The surface covered by this minibinder lies on a bacterial xylose isomerase-like TIM barrel domain-containing protein. It takes in a β-strand, the loop that follows and a neighbouring helix.

Target sequence: MRETIRLAEQWDIPNIIVFSGNRQGLEDRQGAEIAAEGLARLTRTAEDAGVTLIMELLNSKIDHKDYQCDRTAWGIEVCKMVNSPRVRLLYDIYHMQIMEGDIIRTINENHHYFAHYHTAGNPGRHELDENQEIQYPAIMRALLHTGYQGFVGQEFIPLGDPVAGLKQAFDLCNVSLEPELENV

Starting binder, 65 residues: MKFEVSFDPLKGNSELFRKRFEELRANDKAAAEFFAELAEYLGAIKYRAFKDEDGNLYGLYEVKN

Here is the predicted structure of the unmutated complex.
């Protein structure tokens, strides 16, 4: 991991994705303490490099059974235990739609802990087309209102042409900060 | 906004899309052309493309709102 952090610094890559691993019978508190201890060993290296370690929130319902970091509140607790500005979360909108929903409220309340975001369509993890349920324009406007300056990653499984799917996602997500039409 | 795109050989369920991704991974010139064309489409003010240790392709794009 430390060599990966040094390489990311060299290439000016802002984030490195990390994973909690599986519960394997661990209670939530015990799992959070173990995860926080492991991440704490890397905080000095990450801080010196200006690189953020981002633990990904994944769904344990369908795609990643037994995965421990499957709830926003648990991931935030780990970040609080580590207490480093270089340990944050990847808020994966697709995965957290499956586990929690309430996406815009969660972003508004917790965005200080989120350093990266992923998109995909739900159901199925496909393109951001008319057949998927997530309201990405509204979510992206909420993200911009938080002052977010980082990246949004496109992480879907194409049903159609992958280039067309990427263009569709970019066009859908590239919203403006003209919020007069959104009173929520 | 800033966008990330990745090509992971485990994504895509059809043999056609797996073959397309494998072609880009195997041909650095074709991959470089793809990311450059995408940058032009997006009107990106800055972009970088790279390959990770496993051979997966990534593009990082900075785009004006």
């Amino acid at each position: 991991m430390r060599e990966t952090i040094r390489l990311a610094e060299q290439w000016d890559i802002p984030n490195i994705i990390v994973f909690s691993g599986n519960r394997q019978g661990l209670e939530d508190r015990q799992g959070a303490e173990i995860a926080a201890e492991g991440l704490a060993r890397l905080t000095r290296t990450a801080e010196d490099a200006g690189v953020t370690l981002i633990m990904e929130l994944l769904n344990s319902k369908i795609d990643h059974k037994d995965y421990q970091c499957d709830r926003t509140a648990w991931g935030i607790e780990v970040c609080k235990m580590v207490n480093s500005p270089r340990v944050r979360l990847l808020y994966d909108i697709y995965h957290m739609q499956i586990m929690e929903g309430d996406i815009i409220r969660t972003i508004n309340e917790n965005h200080h802990y989120f350093a990266h975001y992923h998109t995909a369509g739900n159901p199925g993890r496909h393109e951001l087309d008319e057949n998927q349920e997530i309201q990405y324009p509204a979510i992206m406007r909420a993200l911009l209102h938080t002052g977010y300056q980082g990246f949004v990653g496109q992480e879907f499984i194409p049903l159609g042409d992958p280039v067309a799917g990427l263009k569709q996602a970019f066009d859908l997500c590239n919203v403006s900060l003209e919020p007069e039409l959104e009173n929520v | 906004m800033k966008f990330e795109v990745s090509f992971d050989p485990l994504k895509g369920n059809s043999e056609l899309f797996r073959k397309r991704f494998e072609e880009l991974r195997a041909n650095d010139k074709a991959a470089a052309e793809f990311f450059a064309e995408l940058a032009e489409y997006l009107g990106a003010i800055k972009y970088r493309a790279f390959k990770d240790e496993d051979g997966n392709l990534y593009g990082l794009y900075e785009v004006k709102n």

Every structure here comes from a model, and every effect on binding is predicted by evaluating those modelled interfaces, not measured.

At the start, the binder's first strand pairs with the target's backbone at Val152 and Gln154. Its first helix meets target Pro162, and its second lies along the target helix from Val163 to Phe170. Each mutant is made from the best design so far, the incumbent, and compared with it.

Q: Binder loop residue Asn13 grazes target His126 and Ile157, while Phe21, in the binder's first helix, has no stable contact. What follows from p.Asn13Gln with p.Phe21Ile?

A: The mutant is a far better predicted binder and becomes the incumbent. Gln13 only brushes target Ile157 and Pro158, and Ile21 makes no lasting contact, so the edited sites do not explain the gain. It may be indirect: binder Tyr61 and Val63 now rest against target Phe170.

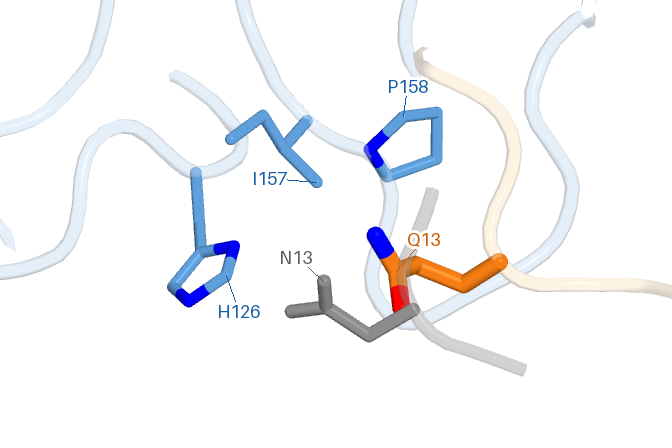
The p.Asn13Gln site, with the old side chain gray, the new one orange, and target His126, Ile157 and Pro158 blue. These views use one predicted model apiece and draw its polar contacts as dashes; the text goes by what most predictions agree on, which may be fewer bonds.

Q: On the binder's first strand, Lys2 hydrogen-bonds to the backbone of target Gln149 and lies against Gly150 and Phe151. Binder loop residues Gln13 and Glu53 skim the target, the latter at Thr4. How do p.Lys2Leu, p.Gln13Thr and p.Glu53Gln fare together?

A: The predicted effect is strongly negative. The binder can no longer be placed reliably, so there are no new contacts to read. Lys2 has the most to lose, though this mutant cannot separate the edits.

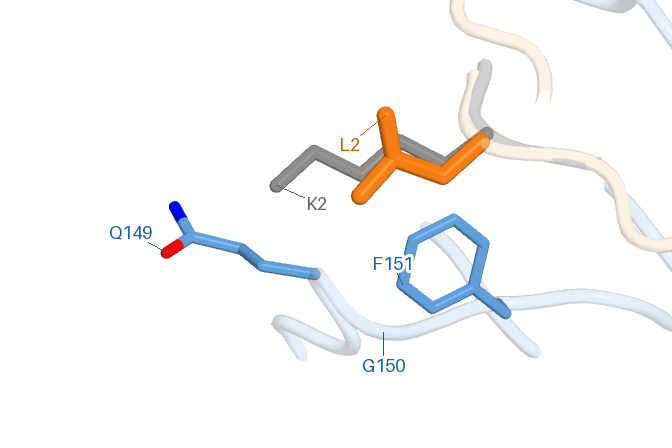
The p.Lys2Leu site beside target Gln149, Gly150 and Phe151.

Q: In the same strand, binder Glu4 hydrogen-bonds to target His116, and Val5 touches target Leu166 and Phe170. The binder's terminal Asn65 bonds to the backbone of target Val175. What about p.Glu4Ser, p.Val5Ile and p.Asn65Leu?

A: This is a much poorer predicted binder, with no dependable model of the complex. Lost hydrogen bonds or crowding by the larger isoleucine could each contribute.

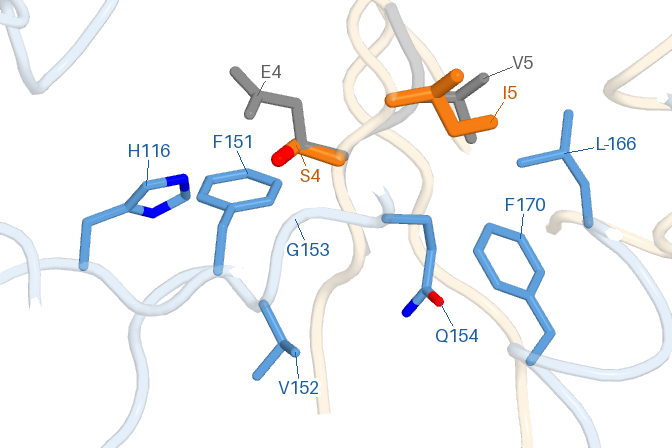
Edits p.Glu4Ser and p.Val5Ile among target residues including His116, Leu166 and Phe170.

Q: Binder loop residue Asp8 has no steady partner, and Phe17, in the first helix, rests on target Pro162. What happens with p.Asp8Lys and p.Phe17Ala?

A: The predicted effect is positive, and both edits are carried forward. Lys8 forms a salt bridge with target Glu155, Ala17 touches target Pro158 and Pro162, and binder Ser14 gains a backbone hydrogen bond to Pro158. Complementary charge may help, as may a small side chain that lets the helix approach the target loop.

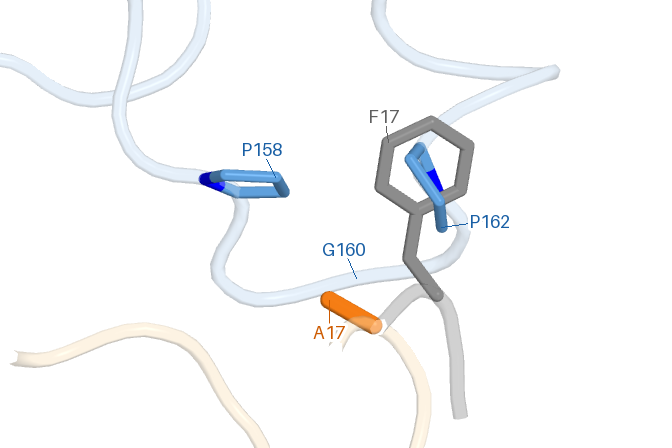
The p.Phe17Ala site near target Pro158, Gly160 and Pro162, with the old binder overlaid on the new pose.

Q: Binder Lys2 still bonds to the backbone of target Gln149 and lies along Gln149 to Phe151. What does p.Lys2Leu do alone?

A: It makes a far poorer predicted binder. Leu2 keeps the packing on target Gly150 and Phe151 and the backbone pairing with Val152, but loses the bond to Gln149. Lysine probably suits this spot because it combines a greasy stem with a tip that donates hydrogen bonds, and leucine supplies only the grease.

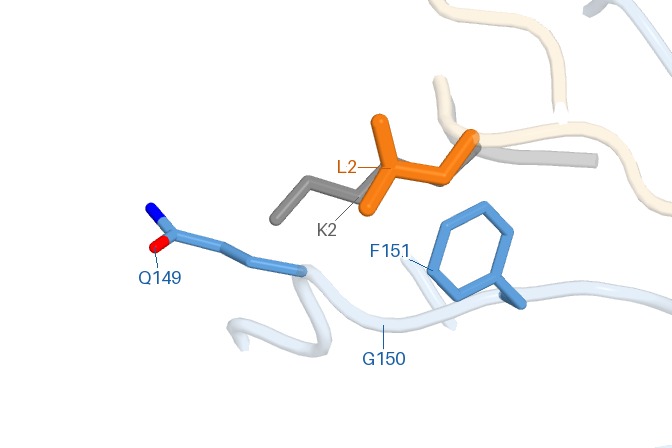
The p.Lys2Leu edit against target Gln149, Gly150 and Phe151.

Q: Next to binder Lys2 and its bond to target Gln149, Phe3 nestles among target Val152, Phe170, Cys173 and Asn174. Leu42, in the binder's second helix, also meets Phe170. What comes of p.Lys2Gly, p.Phe3Asn and p.Leu42Glu?

A: A large negative effect is predicted, and no trustworthy pose emerges. Glycine may loosen the strand, while asparagine and glutamate would bring polar groups to a largely hydrophobic patch.

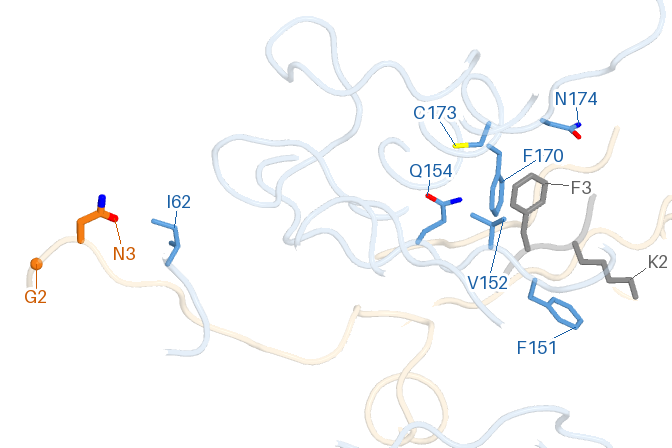
Edits p.Phe3Asn and p.Lys2Gly, overlaid on the earlier pose near target Phe151, Val152, Phe170 and Cys173.

Q: Suppose only binder Leu42, on target Phe170, is changed. How does p.Leu42Met compare?

A: The mutant is a better predicted binder and takes over as incumbent. Met42 still touches target Phe170, and binder Tyr41 and Val63 gain contact with that ring as Val5 and Leu38 lose it. Flexible, unbranched methionine may let the surrounding side chains fit more comfortably.

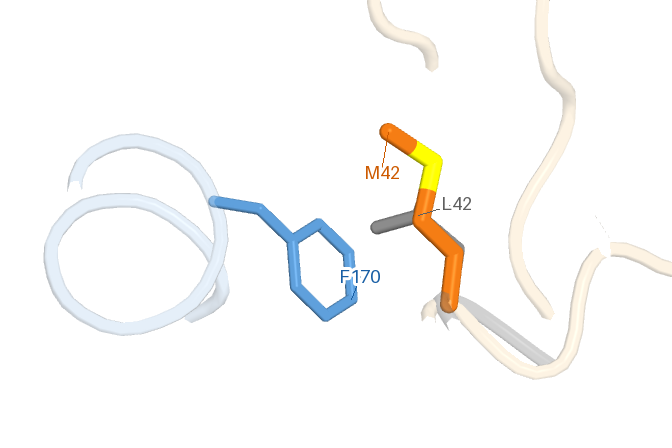
The p.Leu42Met site at target Phe170.

Q: Leu16, in the binder's first helix, touches target Asp161. Tyr41, in the second, lies against target Lys167 and Phe170 and hydrogen-bonds to Asp171. What is the effect of p.Leu16Ile with p.Tyr41Arg?

A: It is predicted to be strongly negative. Ile16 has no stable contact, Arg41 reaches only target Val163, and binder Glu37 loses its salt bridge to target Lys167. Arginine plausibly sits badly beside that lysine, although the loss at position 16 may count too.

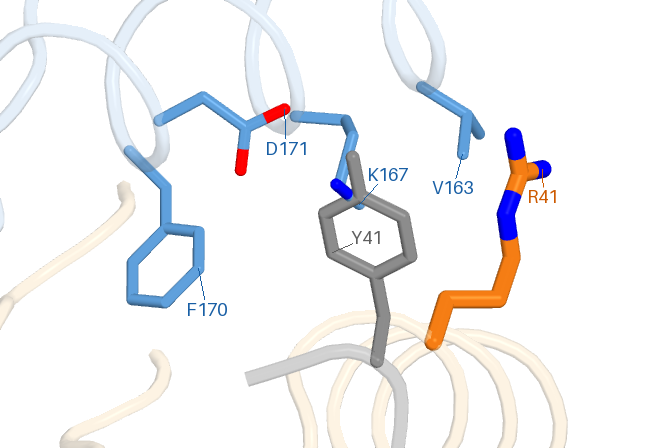
The p.Tyr41Arg site with target Val163, Lys167, Phe170 and Asp171.

Q: Binder Ile21 just grazes target Pro158, and Glu37, in the second helix, makes the salt bridge to target Lys167. Where do p.Ile21Arg and p.Glu37Lys lead?

A: The predicted effect is about neutral, and the incumbent stays. Neither new side chain holds a contact. The salt bridge seems dispensable, unless gains elsewhere, such as a bond from binder Ser14 to the backbone of target Gly160, offset its loss.

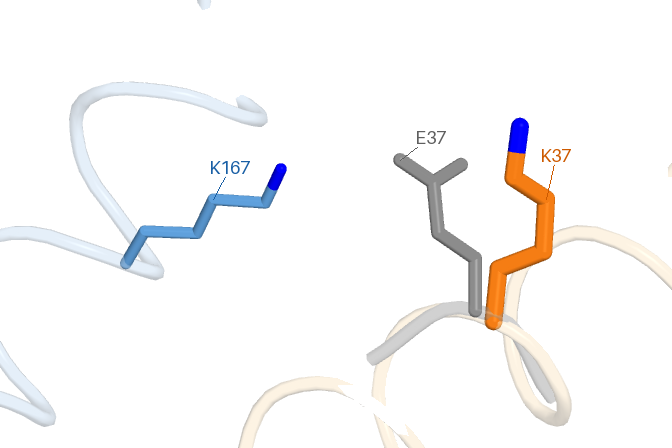
The p.Glu37Lys site and target Lys167.

Q: Binder loop residue Ser14 hydrogen-bonds to the target backbone at Pro158 and Leu159, while Glu37 pairs with target Lys167. What do p.Ser14Glu and p.Glu37Tyr bring?

A: The result is a poorer predicted binder. Glu14 touches target Leu159 but loses both bonds, whereas Tyr37 packs against and hydrogen-bonds to Lys167. Since position 37 appears to tolerate even charge reversal, losing the small serine is the likelier cause.

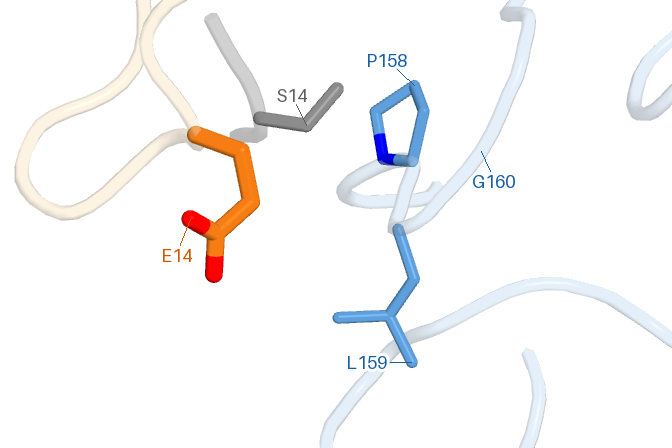
The p.Ser14Glu site beside target Pro158, Leu159 and Gly160.

Q: Binder Lys2 bonds to target Gln149, and binder Tyr41 spans target Lys167, Phe170 and Asp171. How does p.Lys2Leu fare alongside p.Tyr41Gln?

A: The pair gives a much poorer predicted binder. Leu2 again lacks the bond to Gln149, and Gln41 retains only Lys167. Because p.Lys2Leu is so costly alone, the share due to glutamine is unclear.

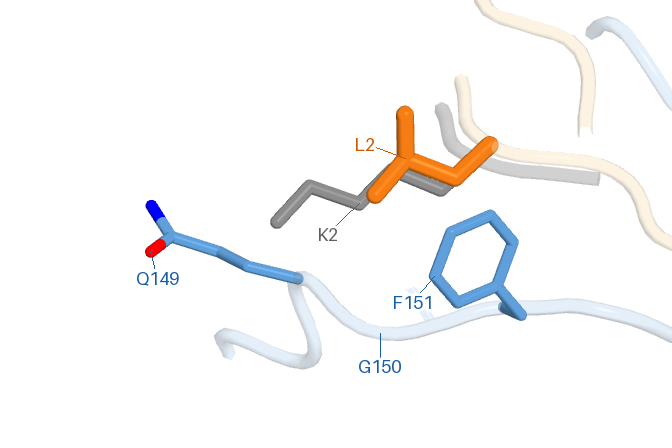
Target Gln149, Gly150 and Phe151 around p.Lys2Leu.

Q: Binder Glu4 hydrogen-bonds to target His116, and binder Gln13 now rests on target Pro158. What follows from p.Glu4Ile and p.Gln13Asp?

A: Here the predicted effect is negative. Ile4 preserves the strand pairing and touches target His116 and Phe151, but cannot hydrogen-bond to the histidine. Asp13 only skims target Ile157 and Pro158. Either the missing bond or the looser loop contact could be responsible.

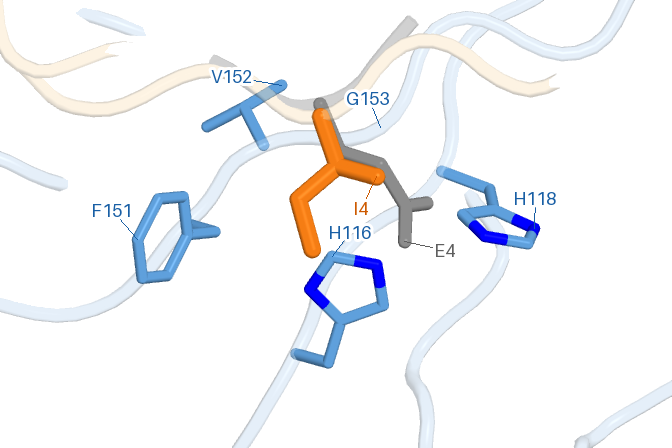
The p.Glu4Ile site with target residues including His116, His118 and Phe151.

Q: Binder Gln13 and first-helix Arg20 touch target Pro158 and Pro162, respectively. Arg48, on the binder's second strand, holds target Asp12 by a salt bridge and a bond to its backbone. What about p.Gln13Phe, p.Arg20Trp and p.Arg48Val?

A: This mutant is a far poorer predicted binder, and its placement is uncertain. Valine cannot replace arginine's polar contacts, and the two aromatics may crowd the prolines, but neither explanation is isolated.

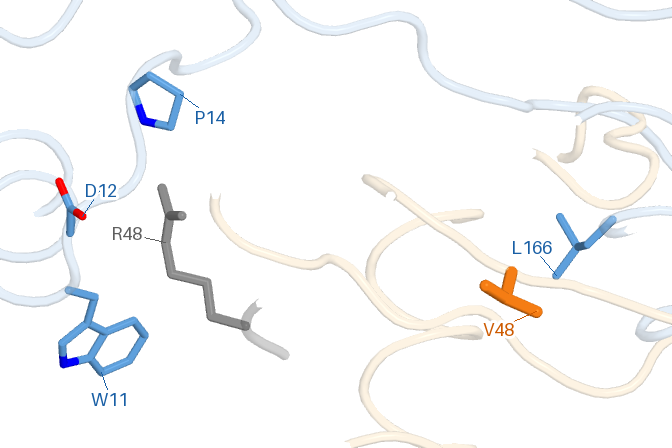
The p.Arg48Val edit, overlaid on the earlier pose near target Trp11, Asp12 and Pro14.

Q: Binder loop residue Lys11 brushes target Ile157, Leu16 meets target Asp161, and Met42 lies on target Phe170. What happens with p.Lys11Ala, p.Leu16Phe and p.Met42Glu?

A: The predicted effect is large and negative. All three positions keep their partners, so the contacts explain little. One reasonable suspect is the cost of drawing charged glutamate out of water to lie against Phe170.

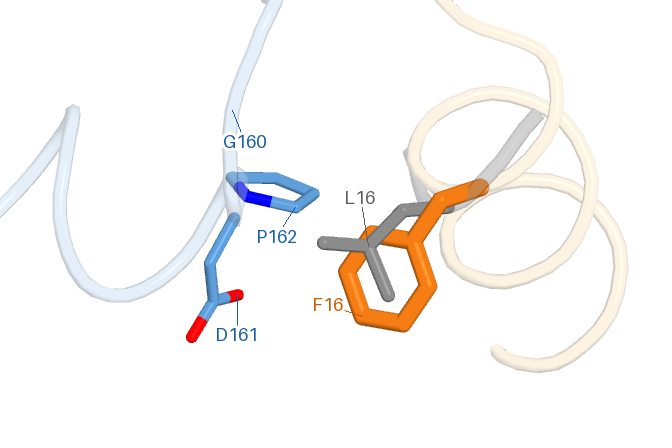
The p.Leu16Phe site near target Gly160, Asp161 and Pro162.

Q: With binder Lys2 bonded to target Gln149 and binder Met42 against target Phe170, what do p.Lys2Ala and p.Met42His do?

A: They yield a much poorer predicted binder that cannot be positioned with confidence. Alanine, like leucine, lacks lysine's bonding tip, and histidine may be too polar for the Phe170 patch.

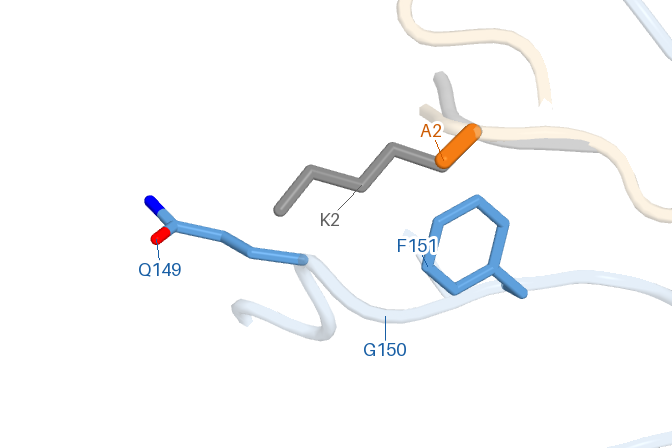
The p.Lys2Ala site with target Gln149, Gly150 and Phe151.

Q: Binder Arg20 touches target Pro162, second-helix Phe34 touches target Val163, and second-strand Phe50 touches target Ile13. How do p.Arg20His, p.Phe34Ala and p.Phe50Tyr turn out?

A: Their predicted effect is positive, and all three join the incumbent. His20 keeps Pro162 and adds a hydrogen bond to target Asp161, Ala34 scarcely reaches Val163, and Tyr50 stays on Ile13. Binder Phe7 now meets Val163, perhaps using room left by alanine, and binder Ile21 meets Pro162. No single edit can take the credit.

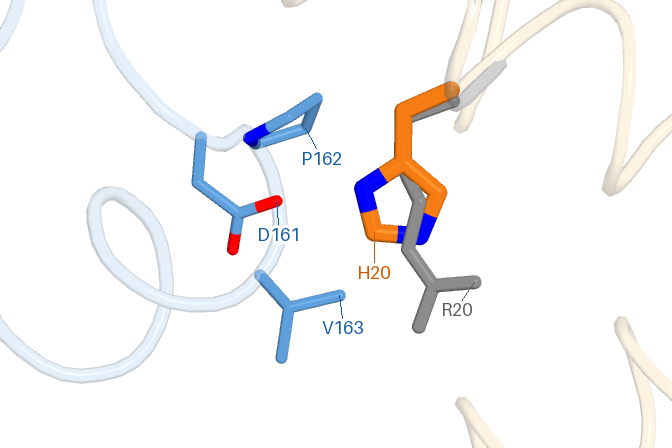
The p.Arg20His site beside target Asp161, Pro162 and Val163.

This last mutant is the best overall and a far better predicted binder than the start, with a confidently modelled interface. It carries p.Asp8Lys, p.Asn13Gln, p.Phe17Ala, p.Arg20His, p.Phe21Ile, p.Phe34Ala, p.Leu42Met and p.Phe50Tyr.

Final sequence: MKFEVSFKPLKGQSELARKHIEELRANDKAAAEAFAELAEYMGAIKYRAYKDEDGNLYGLYEVKN

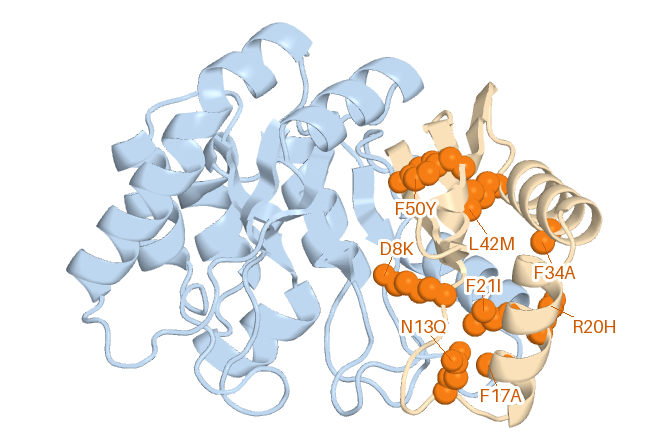
The final complex, with the target pale blue, the binder pale orange and side chains that differ from the start as orange spheres.

The predictions favor a binder whose first strand pairs with target Val152 and Gln154, with lysine at position 2 reaching the backbone of target Gln149. They also favor hydrophobic cover for target Phe170 from binder Phe3, Tyr41 and Met42, with the tyrosine bonding to target Asp171. Only the preferences for Lys2 and Met42, each over leucine, rest on single edits.

Combined edits suggest the rest. Along target residues 155 to 162, the favored binder has a positive charge at position 8, small side chains at 14 and 17, and a hydrogen-bonding histidine at 20. It keeps Glu4 for target His116 and Arg48 for target Asp12, while position 37 looks more forgiving. The models argue against removing the polar tip of binder Lys2, enlarging Ser14, or putting charged or strongly polar side chains against target Phe170.